# Side-chain substitutions in a minibinder against sigma-70

A helical leucine, met by a cluster of binder phenylalanines in the starting model, distinguished this site on RNA polymerase subunit sigma-70 from Actinomycetota. Aromatic and acidic side chains surrounded it. All structures and binding outcomes described here came from computation, not measurement.

Target sequence: MDKLADIKELVERAKNYDAEAFGRIYDLYFDKIFNYAYYKVGNRHEAEDIAEQVFLKALEKISGFEWRGAPFSSWLFRIASNLVIDYYRAGKYEMVDIACEEHSLYDGGCGPEEFAIREHDRASLVSAIKTLTEEQQQVIIMRFISGMSNEEVAKAISKNVGAVKALQHRAISALGKTLGRE

Starting binder, 66 residues: EIEELFRKAENAKNGSEFMFYANLVLPEISRLRRKAKNDDDKEKKKKLRSLFRRFAKLFFEWKKKQ

A model of the two together, with the target as the first chain:
Amino acid sequence: MDKLADIKELVERAKNYDAEAFGRIYDLYFDKIFNYAYYKVGNRHEAEDIAEQVFLKALEKISGFEWRGAPFSSWLFRIASNLVIDYYRAGKYEMVDIACEEHSLYDGGCGPEEFAIREHDRASLVSAIKTLTEEQQQVIIMRFISGMSNEEVAKAISKNVGAVKALQHRAISALGKTLGRE
Amino acid sequence: EIEELFRKAENAKNGSEFMFYANLVLPEISRLRRKAKNDDDKEKKKKLRSLFRRFAKLFFEWKKKQ
């Protein structure tokens, strides 16, 4: 089944104030947006708050969305990127909280030990990503955490595809060195 | 409670009041999502989707009244 055809129909309906269509967009993208925010800010609660703000902003703006050669995902992730920037400008919220194991244990549906192990691995990856340049971070997270294509990322960060591939290559090399030293 | 926030947003007298309560609804949905114990709780996921769809409907109805 062609999921791109499905999203185009949903977006056109949502542009005309179809709340059910927008709700389905939310279901399709919430986890992807949350994961983007999480890897950018390193805090689950702040990432959830940012993700909800993304969808509020999208509600406000979707009637003006134009397909002008850019996928809907690129538009949505641009909103997310801007809100992350605002998050850092506004408050210097606490940095990556590597010791958030206690909070993860509360939220897990699995056993506490399993979630603590996963949260630790995520915290290590978040820390490694934070050593990259801002553009490298965006490319890695959008490509590999959020599953966007090179073209989608290019549109989201206003670069051409060649620049995205170069940033990706440098980011992967740098991450390999950072994660390999541990 | 989230029902009270919805009711207040529904009864808002102007755009500033509406946006004030709307900005409280979404964090409350986020809080309820955090209290969900696991991704396999089908009924909780269904309720959260229903709350967001209700919020989107309220927001779009307000925009139409512009």
């Amino acid at each position: 089944m062609d999921k791109l055809a499905d999203i185009k129909e949903l977006v056109e309906r949502a542009k005309n104030y179809d709340a059910e269509a927008f709700g389905r967009i939310y279901d399709l993208y919430f986890d992807k947006i949350f994961n983007y925010a999480y890897y950018k800010v390193g805090n689950r609660h702040e990432a959830e708050d940012i993700a909800e703000q993304v969808f509020l902003k999208a509600l406000e703006k979707i009637s003006g969305f134009e397909w002008r050669g850019a996928p809907f995902s690129s538009w949505l992730f641009r909103i997310a990127s801007n809100l992350v920037i605002d998050y850092y400008r506004a408050g210097k919220y606490e940095m990556v909280d590597i010791a958030c194991e206690e909070h993860s244990l509360y939220d897990g549906g699995c056993g506490p030990e399993e979630f603590a192990i996963r949260e630790h691995d995520r915290a290590s990856l978040v820390s490694a990503i934070k050593t990259l340049t801002e553009e490298q971070q965006q490319v890695i997270i959008m490509r590999f955490i959020s599953g966007m294509s090179n073209e989608e990322v290019a549109k989201a960060i206003s670069k051409n595809v060649g620049a995205v591939k170069a940033l990706q290559h440098r980011a992967i090399s740098a991450l390999g060195k950072t994660l390999g030293r541990e | 409670e989230i029902e009270e926030l919805f009711r207040k947003a529904e009864n808002a007298k102007n755009g500033s009041e509406f946006m004030f309560y709307a900005n409280l609804v979404l964090p409350e949905i986020s809080r309820l999502r955090r209290k969900a114990k696991n991704d396999d709780d089908k009924e909780k996921k269904k309720k959260l989707r229903s709350l967001f769809r209700r919020f989107a409907k309220l927001f779009f109805e307000w925009k139409k009244k512009q």

Each trial modified the template, meaning the best design up to that point.

## 1. Phe55 to Tyr and Ala56 to Arg

With Phe55 to Tyr and Ala56 to Arg, predicted binding was far weaker than the template's. In binder helix 3, Phe55 had rested against target Leu56 and Leu59, and Ala56 against target Ala19. The variant could not be placed reliably. A hydroxyl beside the leucines and a bulky cation in place of a methyl group may both have been unfavorable.

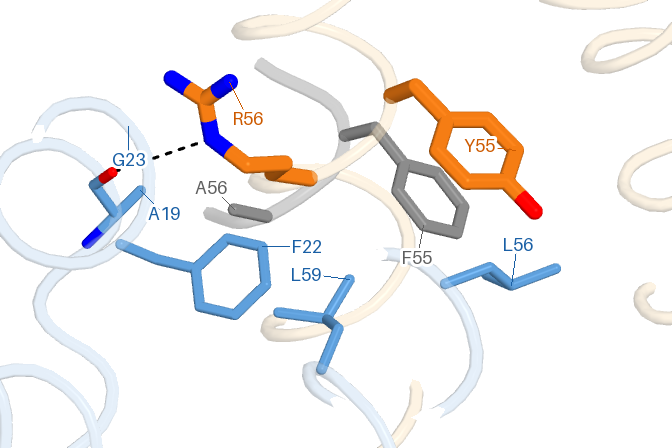
Ala56 to Arg and Phe55 to Tyr near target Ala19, Leu56 and Leu59, with old side chains gray, new ones orange and target residues blue. Dashes in these pictures mark polar contacts in a single prediction; only those that persist from model to model count as bonds in the text.

## 2. Phe52 to Tyr and Phe59 to Trp

Phe52 to Tyr with Phe59 to Trp was predicted to weaken binding. Binder Phe52 had covered target Phe22, Gly23 and Tyr26, while Phe59 lay along target Leu56, Leu59 and Glu60. No dependable complex emerged, so added polarity and bulk remained only possible explanations.

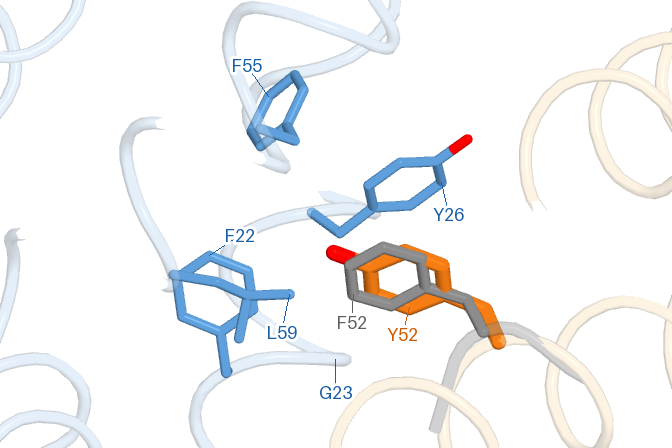
Phe52 to Tyr beside target Phe22, Gly23 and Tyr26.

## 3. Phe55 to Tyr

The single Phe55 to Tyr mutant was expected to bind less avidly than the template. Its placement was uncertain, but the only addition was a hydroxyl, to which the side chains of target Leu56 and Leu59 could offer no hydrogen bond. The larger loss in trial 1 suggested that binder Arg56 had imposed a further cost.

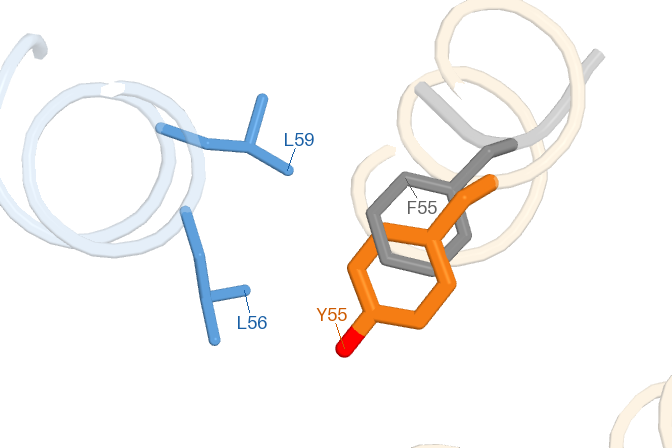
Phe55 to Tyr beside target Leu56 and Leu59.

## 4. Phe52 to Lys and Phe59 to Trp

Phe52 to Lys with Phe59 to Trp amounted to a predicted setback. The binding geometry was unresolved. Lysine would have brought a charge to the rings of target Phe22 and Tyr26, and tryptophan might have crowded the target leucines. Because binder Trp59 was never tried alone, its share remained unknown.

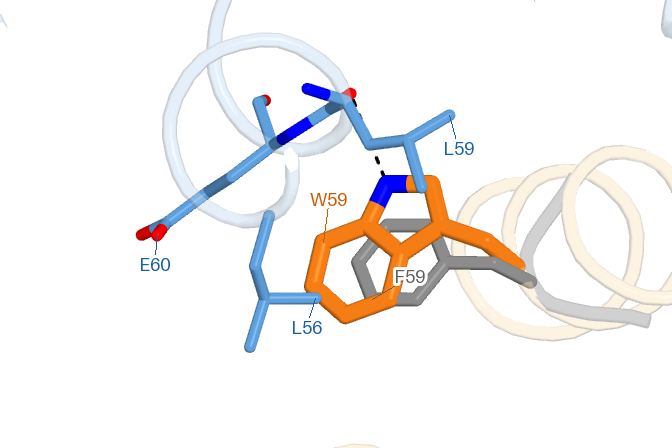
Phe59 to Trp near target Leu56, Leu59 and Glu60.

## 5. Leu26 to Ile

In the modelled complex, Leu26 to Ile was roughly affinity-neutral. This helix 2 position kept its contacts with target Glu52 and Leu56 and also reached Gln53. Binder Arg33 gained a salt bridge to target Glu52, whereas Lys63 lost its hydrogen bond to the target Glu60 backbone. Such shifts may have cancelled out, and the template kept leucine.

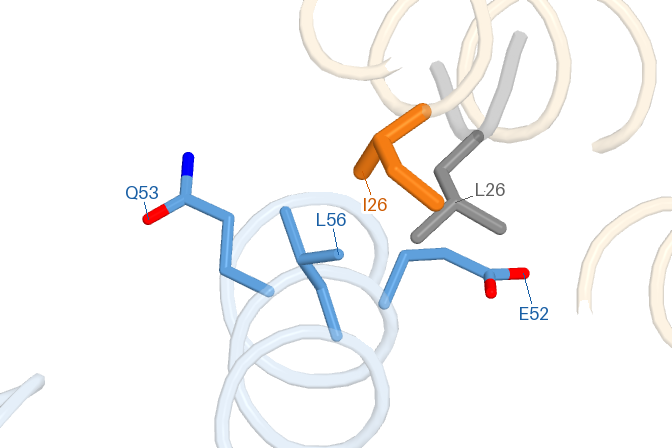
Leu26 to Ile beside target Glu52, Gln53 and Leu56.

## 6. Leu26 to Phe, Phe55 to Tyr and Phe60 to His

The variant combining Leu26 to Phe, Phe55 to Tyr and Phe60 to His fell far short of the template in predicted binding. Its position on the target was unsettled. Binder Phe60, in helix 3, had nestled among target Tyr17, Asp18, Ala19, Phe22 and Leu59, a niche that the smaller, more polar histidine might fill poorly. The already unfavorable Tyr55 and the larger ring at binder position 26 could also have contributed.

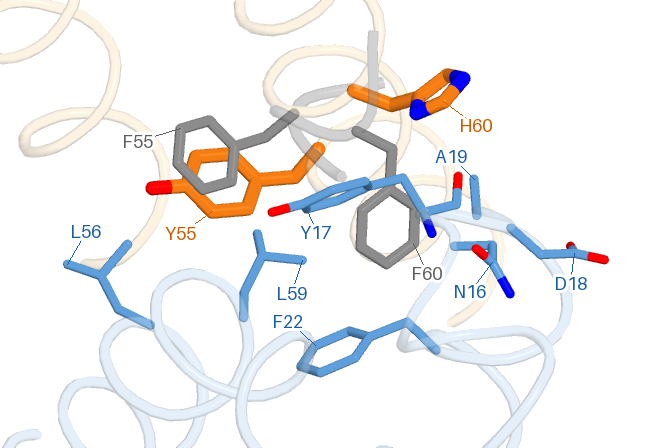
Phe60 to His and Phe55 to Tyr near target Tyr17, Phe22, Leu56 and Leu59.

## 7. Arg34 to Phe and Phe60 to Leu

For Arg34 to Phe with Phe60 to Leu, computed binding was weaker than the template's. Arg34, in binder helix 2, had touched target His45 and formed a salt bridge with Glu48, which phenylalanine could not reproduce. Leucine kept binder position 60 hydrophobic but removed its flat ring. Either loss might have mattered, and no trustworthy arrangement was obtained.

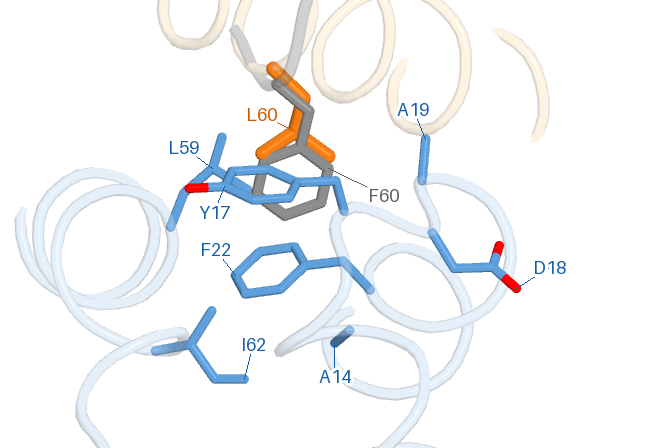
Phe60 to Leu among target Tyr17, Ala19, Phe22 and Leu59.

## 8. Phe52 to Glu

On its own, Phe52 to Glu was predicted to weaken binding. The new contacts could not be assigned with confidence. A carboxylate probably made a poor replacement for the ring against target Phe22 and Tyr26, since burying charge is costly and the surrounding surface was already acidic.

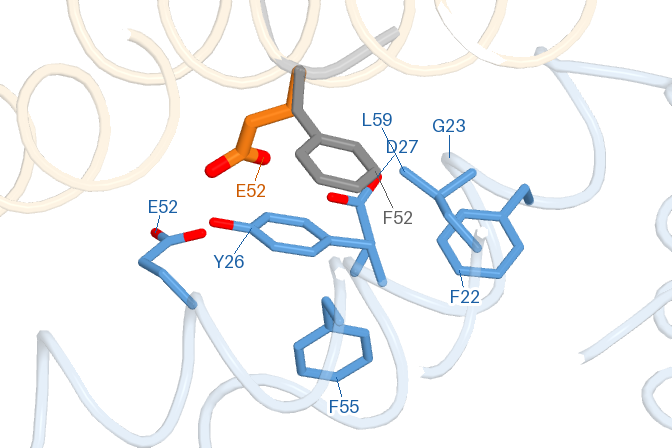
Phe52 to Glu, laid onto the earlier design's pose, near target Phe22, Tyr26, Asp27 and Glu52.

## 9. Arg53 to Ile, Phe55 to Ala and Lys64 to Ile

The mutant carrying Arg53 to Ile, Phe55 to Ala and Lys64 to Ile was expected to bind less tightly than the template. In helix 3, Arg53 had formed salt bridges with target Glu20 and Asp27, and Lys64 had leaned on target Tyr17. Isoleucine could not pair with those acids, and alanine offered the target leucines little surface. These were plausible costs, although the variant had no well-defined binding mode.

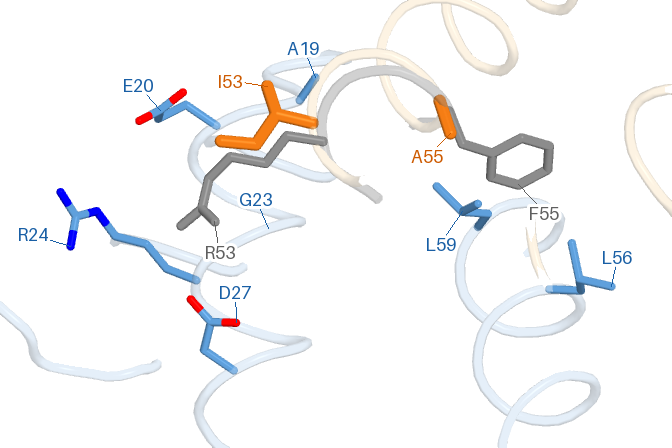
Arg53 to Ile and Phe55 to Ala near target Glu20, Asp27, Leu56 and Leu59.

## 10. Leu26 to Glu, Arg49 to Tyr and Phe60 to Tyr

Together, Leu26 to Glu, Arg49 to Tyr and Phe60 to Tyr were a large predicted setback. The resulting complex was too uncertain to interpret. In the template's geometry, they would have put an acid beside target Glu52, withdrawn a cation from target Asp27 and pushed a hydroxyl into the niche near target Phe22, any of which could have hurt.

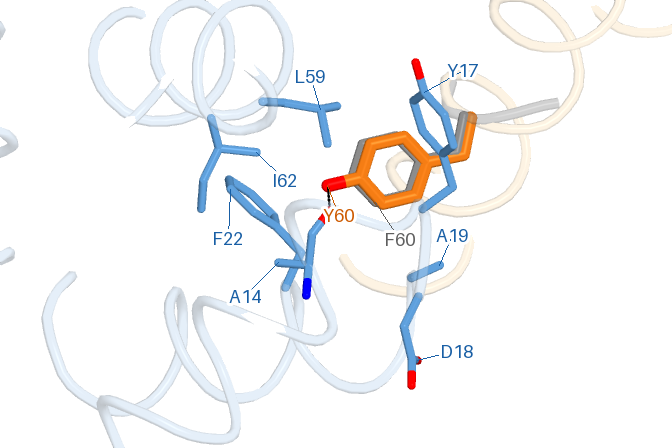
Phe60 to Tyr among target Tyr17, Phe22, Leu59 and Ile62.

## 11. Lys42 to Val and Arg49 to Gln

Lys42 to Val with Arg49 to Gln was modelled as affinity-enhancing, and both entered the template. In helix 3, Gln49 preserved the contact with target Asp27, while position 42 had no steady target contact before or after. Binder Arg33 gained packing against target Tyr26. A neutral amide apparently sufficed beside the aspartate, but the contacts did not reveal which substitution helped.

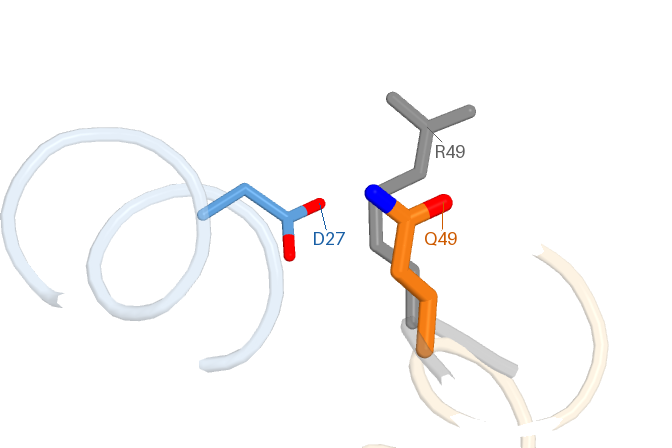
Arg49 to Gln beside target Asp27.

## 12. Leu26 to Ala, Ile29 to Leu and Asp39 to Pro

The variant with Leu26 to Ala, Ile29 to Leu and Asp39 to Pro outperformed the template in predicted binding and replaced it. Binder Ala26 exchanged target Leu56 for Gln53 while retaining Glu52. Leu29 settled against target Glu52, which isoleucine had only grazed, and Pro39, in a binder loop, brushed target Arg44.

Binder Ser30 gained hydrogen bonds to target Asp49 and the Glu48 backbone, although Met19, Arg33 and Arg34 each lost some packing. Helix 2 may have reseated more favorably, but no substitution could be credited individually.

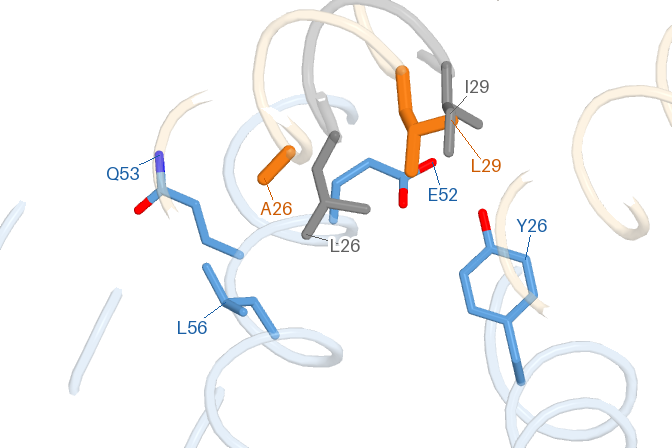
Leu26 to Ala and Ile29 to Leu near target Tyr26, Glu52, Gln53 and Leu56.

## 13. Phe52 to Tyr and Phe55 to Leu

With Phe52 to Tyr and Phe55 to Leu, predicted binding was far weaker than the template's. Binder Tyr52 stayed against target Phe22, Tyr26 and Phe55 and added hydrogen bonds to the backbone of target Phe55 and Leu56. Binder Leu55, however, lost target Leu56 and scarcely reached Leu59. The new bonds, and a salt bridge from binder Arg34 to target Glu48, seemingly could not offset the lost packing or the cost of burying a hydroxyl.

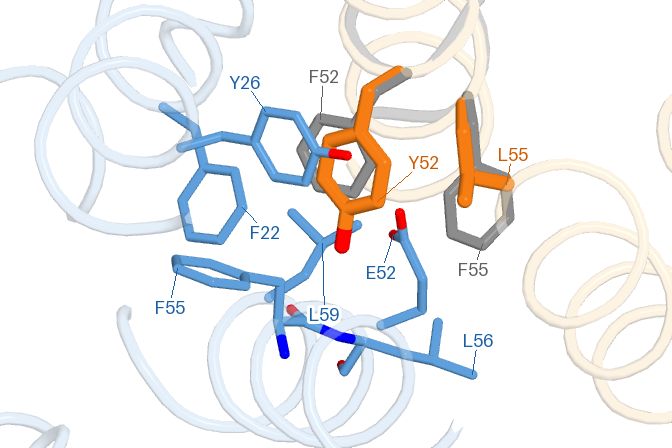
Phe52 to Tyr and Phe55 to Leu near target Phe22, Tyr26, Phe55, Leu56 and Leu59.

## 14. Pro27 to Ala

Pro27 to Ala was predicted to strengthen binding and was carried forward. Neither residue held a steady target contact. Proline lacks the backbone amide hydrogen used in helical bonding, so alanine may have regularized helix 2. Consistent with an indirect effect, binder Asn23 gained a hydrogen bond to target Gln53, while Ala26 lost target Glu52, and Ser30 and Arg33 lost contacts with target Glu48.

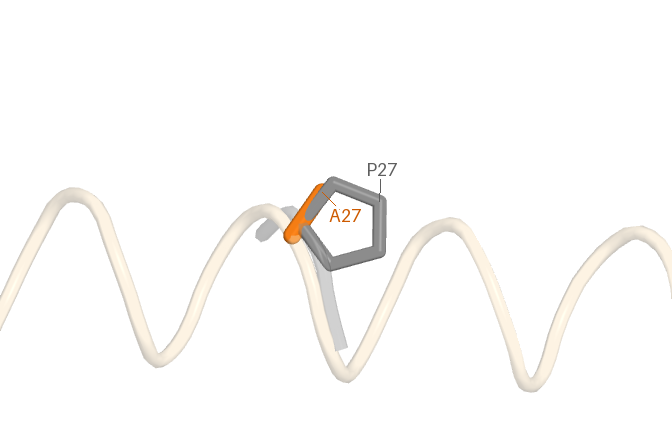
Pro27 to Ala, with no target residue close enough to be drawn.

## 15. Phe55 to Tyr

On the updated template, the Phe55 to Tyr mutant was expected to bind far less avidly. As in trial 3, it could not be positioned with confidence. The changes elsewhere had apparently not made target Leu56 and Leu59 any more receptive to a hydroxyl.

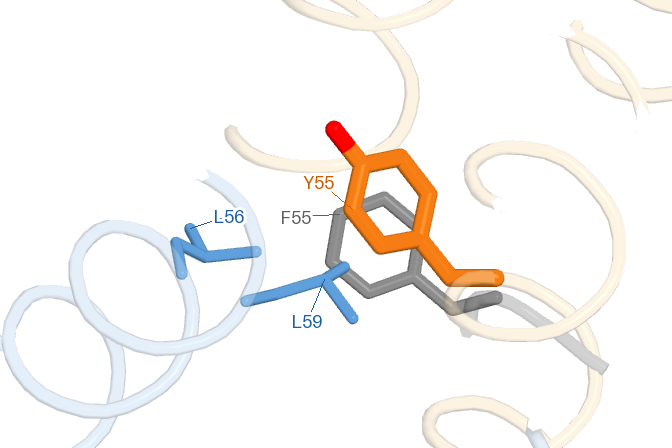
Phe55 to Tyr next to target Leu56 and Leu59.

## 16. Lys57 to Gln

Lys57 to Gln was, by prediction, an essentially neutral change. In helix 3, glutamine rested on target Ala19, which lysine had only skimmed, and binder Arg33 regained contact with target Glu48. These additions seemed to matter little, and lysine was retained.

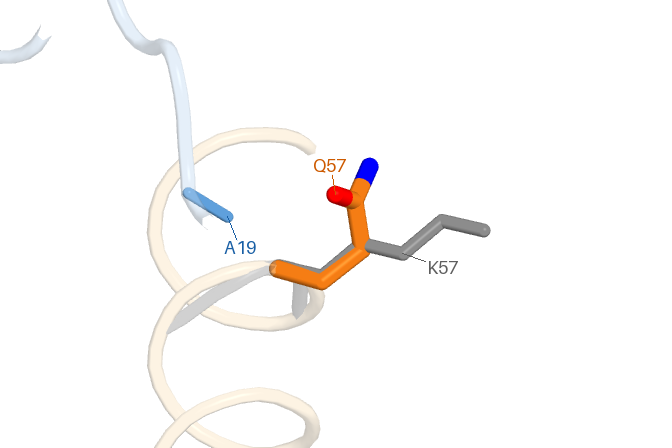
Lys57 to Gln beside target Ala19.

## The final design and the target's preferences

The best design came from trial 14 and was predicted to bind far better than the start. It carried Leu26 to Ala, Pro27 to Ala, Ile29 to Leu, Asp39 to Pro, Lys42 to Val and Arg49 to Gln.

Final binder: EIEELFRKAENAKNGSEFMFYANLVAAELSRLRRKAKNPDDVEKKKKLQSLFRRFAKLFFEWKKKQ

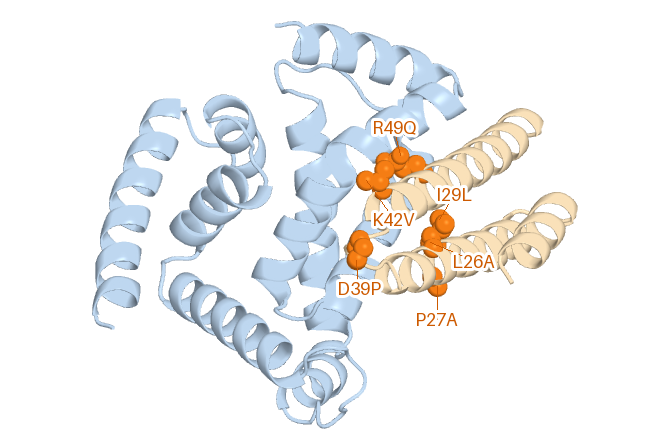
The final complex, with the target pale blue, the binder pale orange and side chains that differ from the start as orange spheres.

The predictions favored phenylalanine at binder positions 52, 55, 59 and 60, covering the hydrophobic patch around target Phe22, Leu56 and Leu59, with a small Ala56 facing target Ala19. Every variant that altered these rings fared worse, although only Phe52 to Glu and Phe55 to Tyr were tested alone.

Around this core, the favored design met target acids with basic or polar groups. Binder Arg53 paired with target Glu20 and Asp27, Arg33 with target Glu52, and Lys45 with target Asp31. Binder Ser30, Gln49 and Asn23 hydrogen-bonded to target Asp49, Asp27 and Gln53, respectively.

The predicted gains came from outside the core: alanine in place of proline at binder position 27 and, within combined substitutions, Ala26, Leu29 and Gln49. The models thus favored refining the rim and its supporting helix, while avoiding charge, hydroxyls or smaller side chains in place of the core phenylalanines.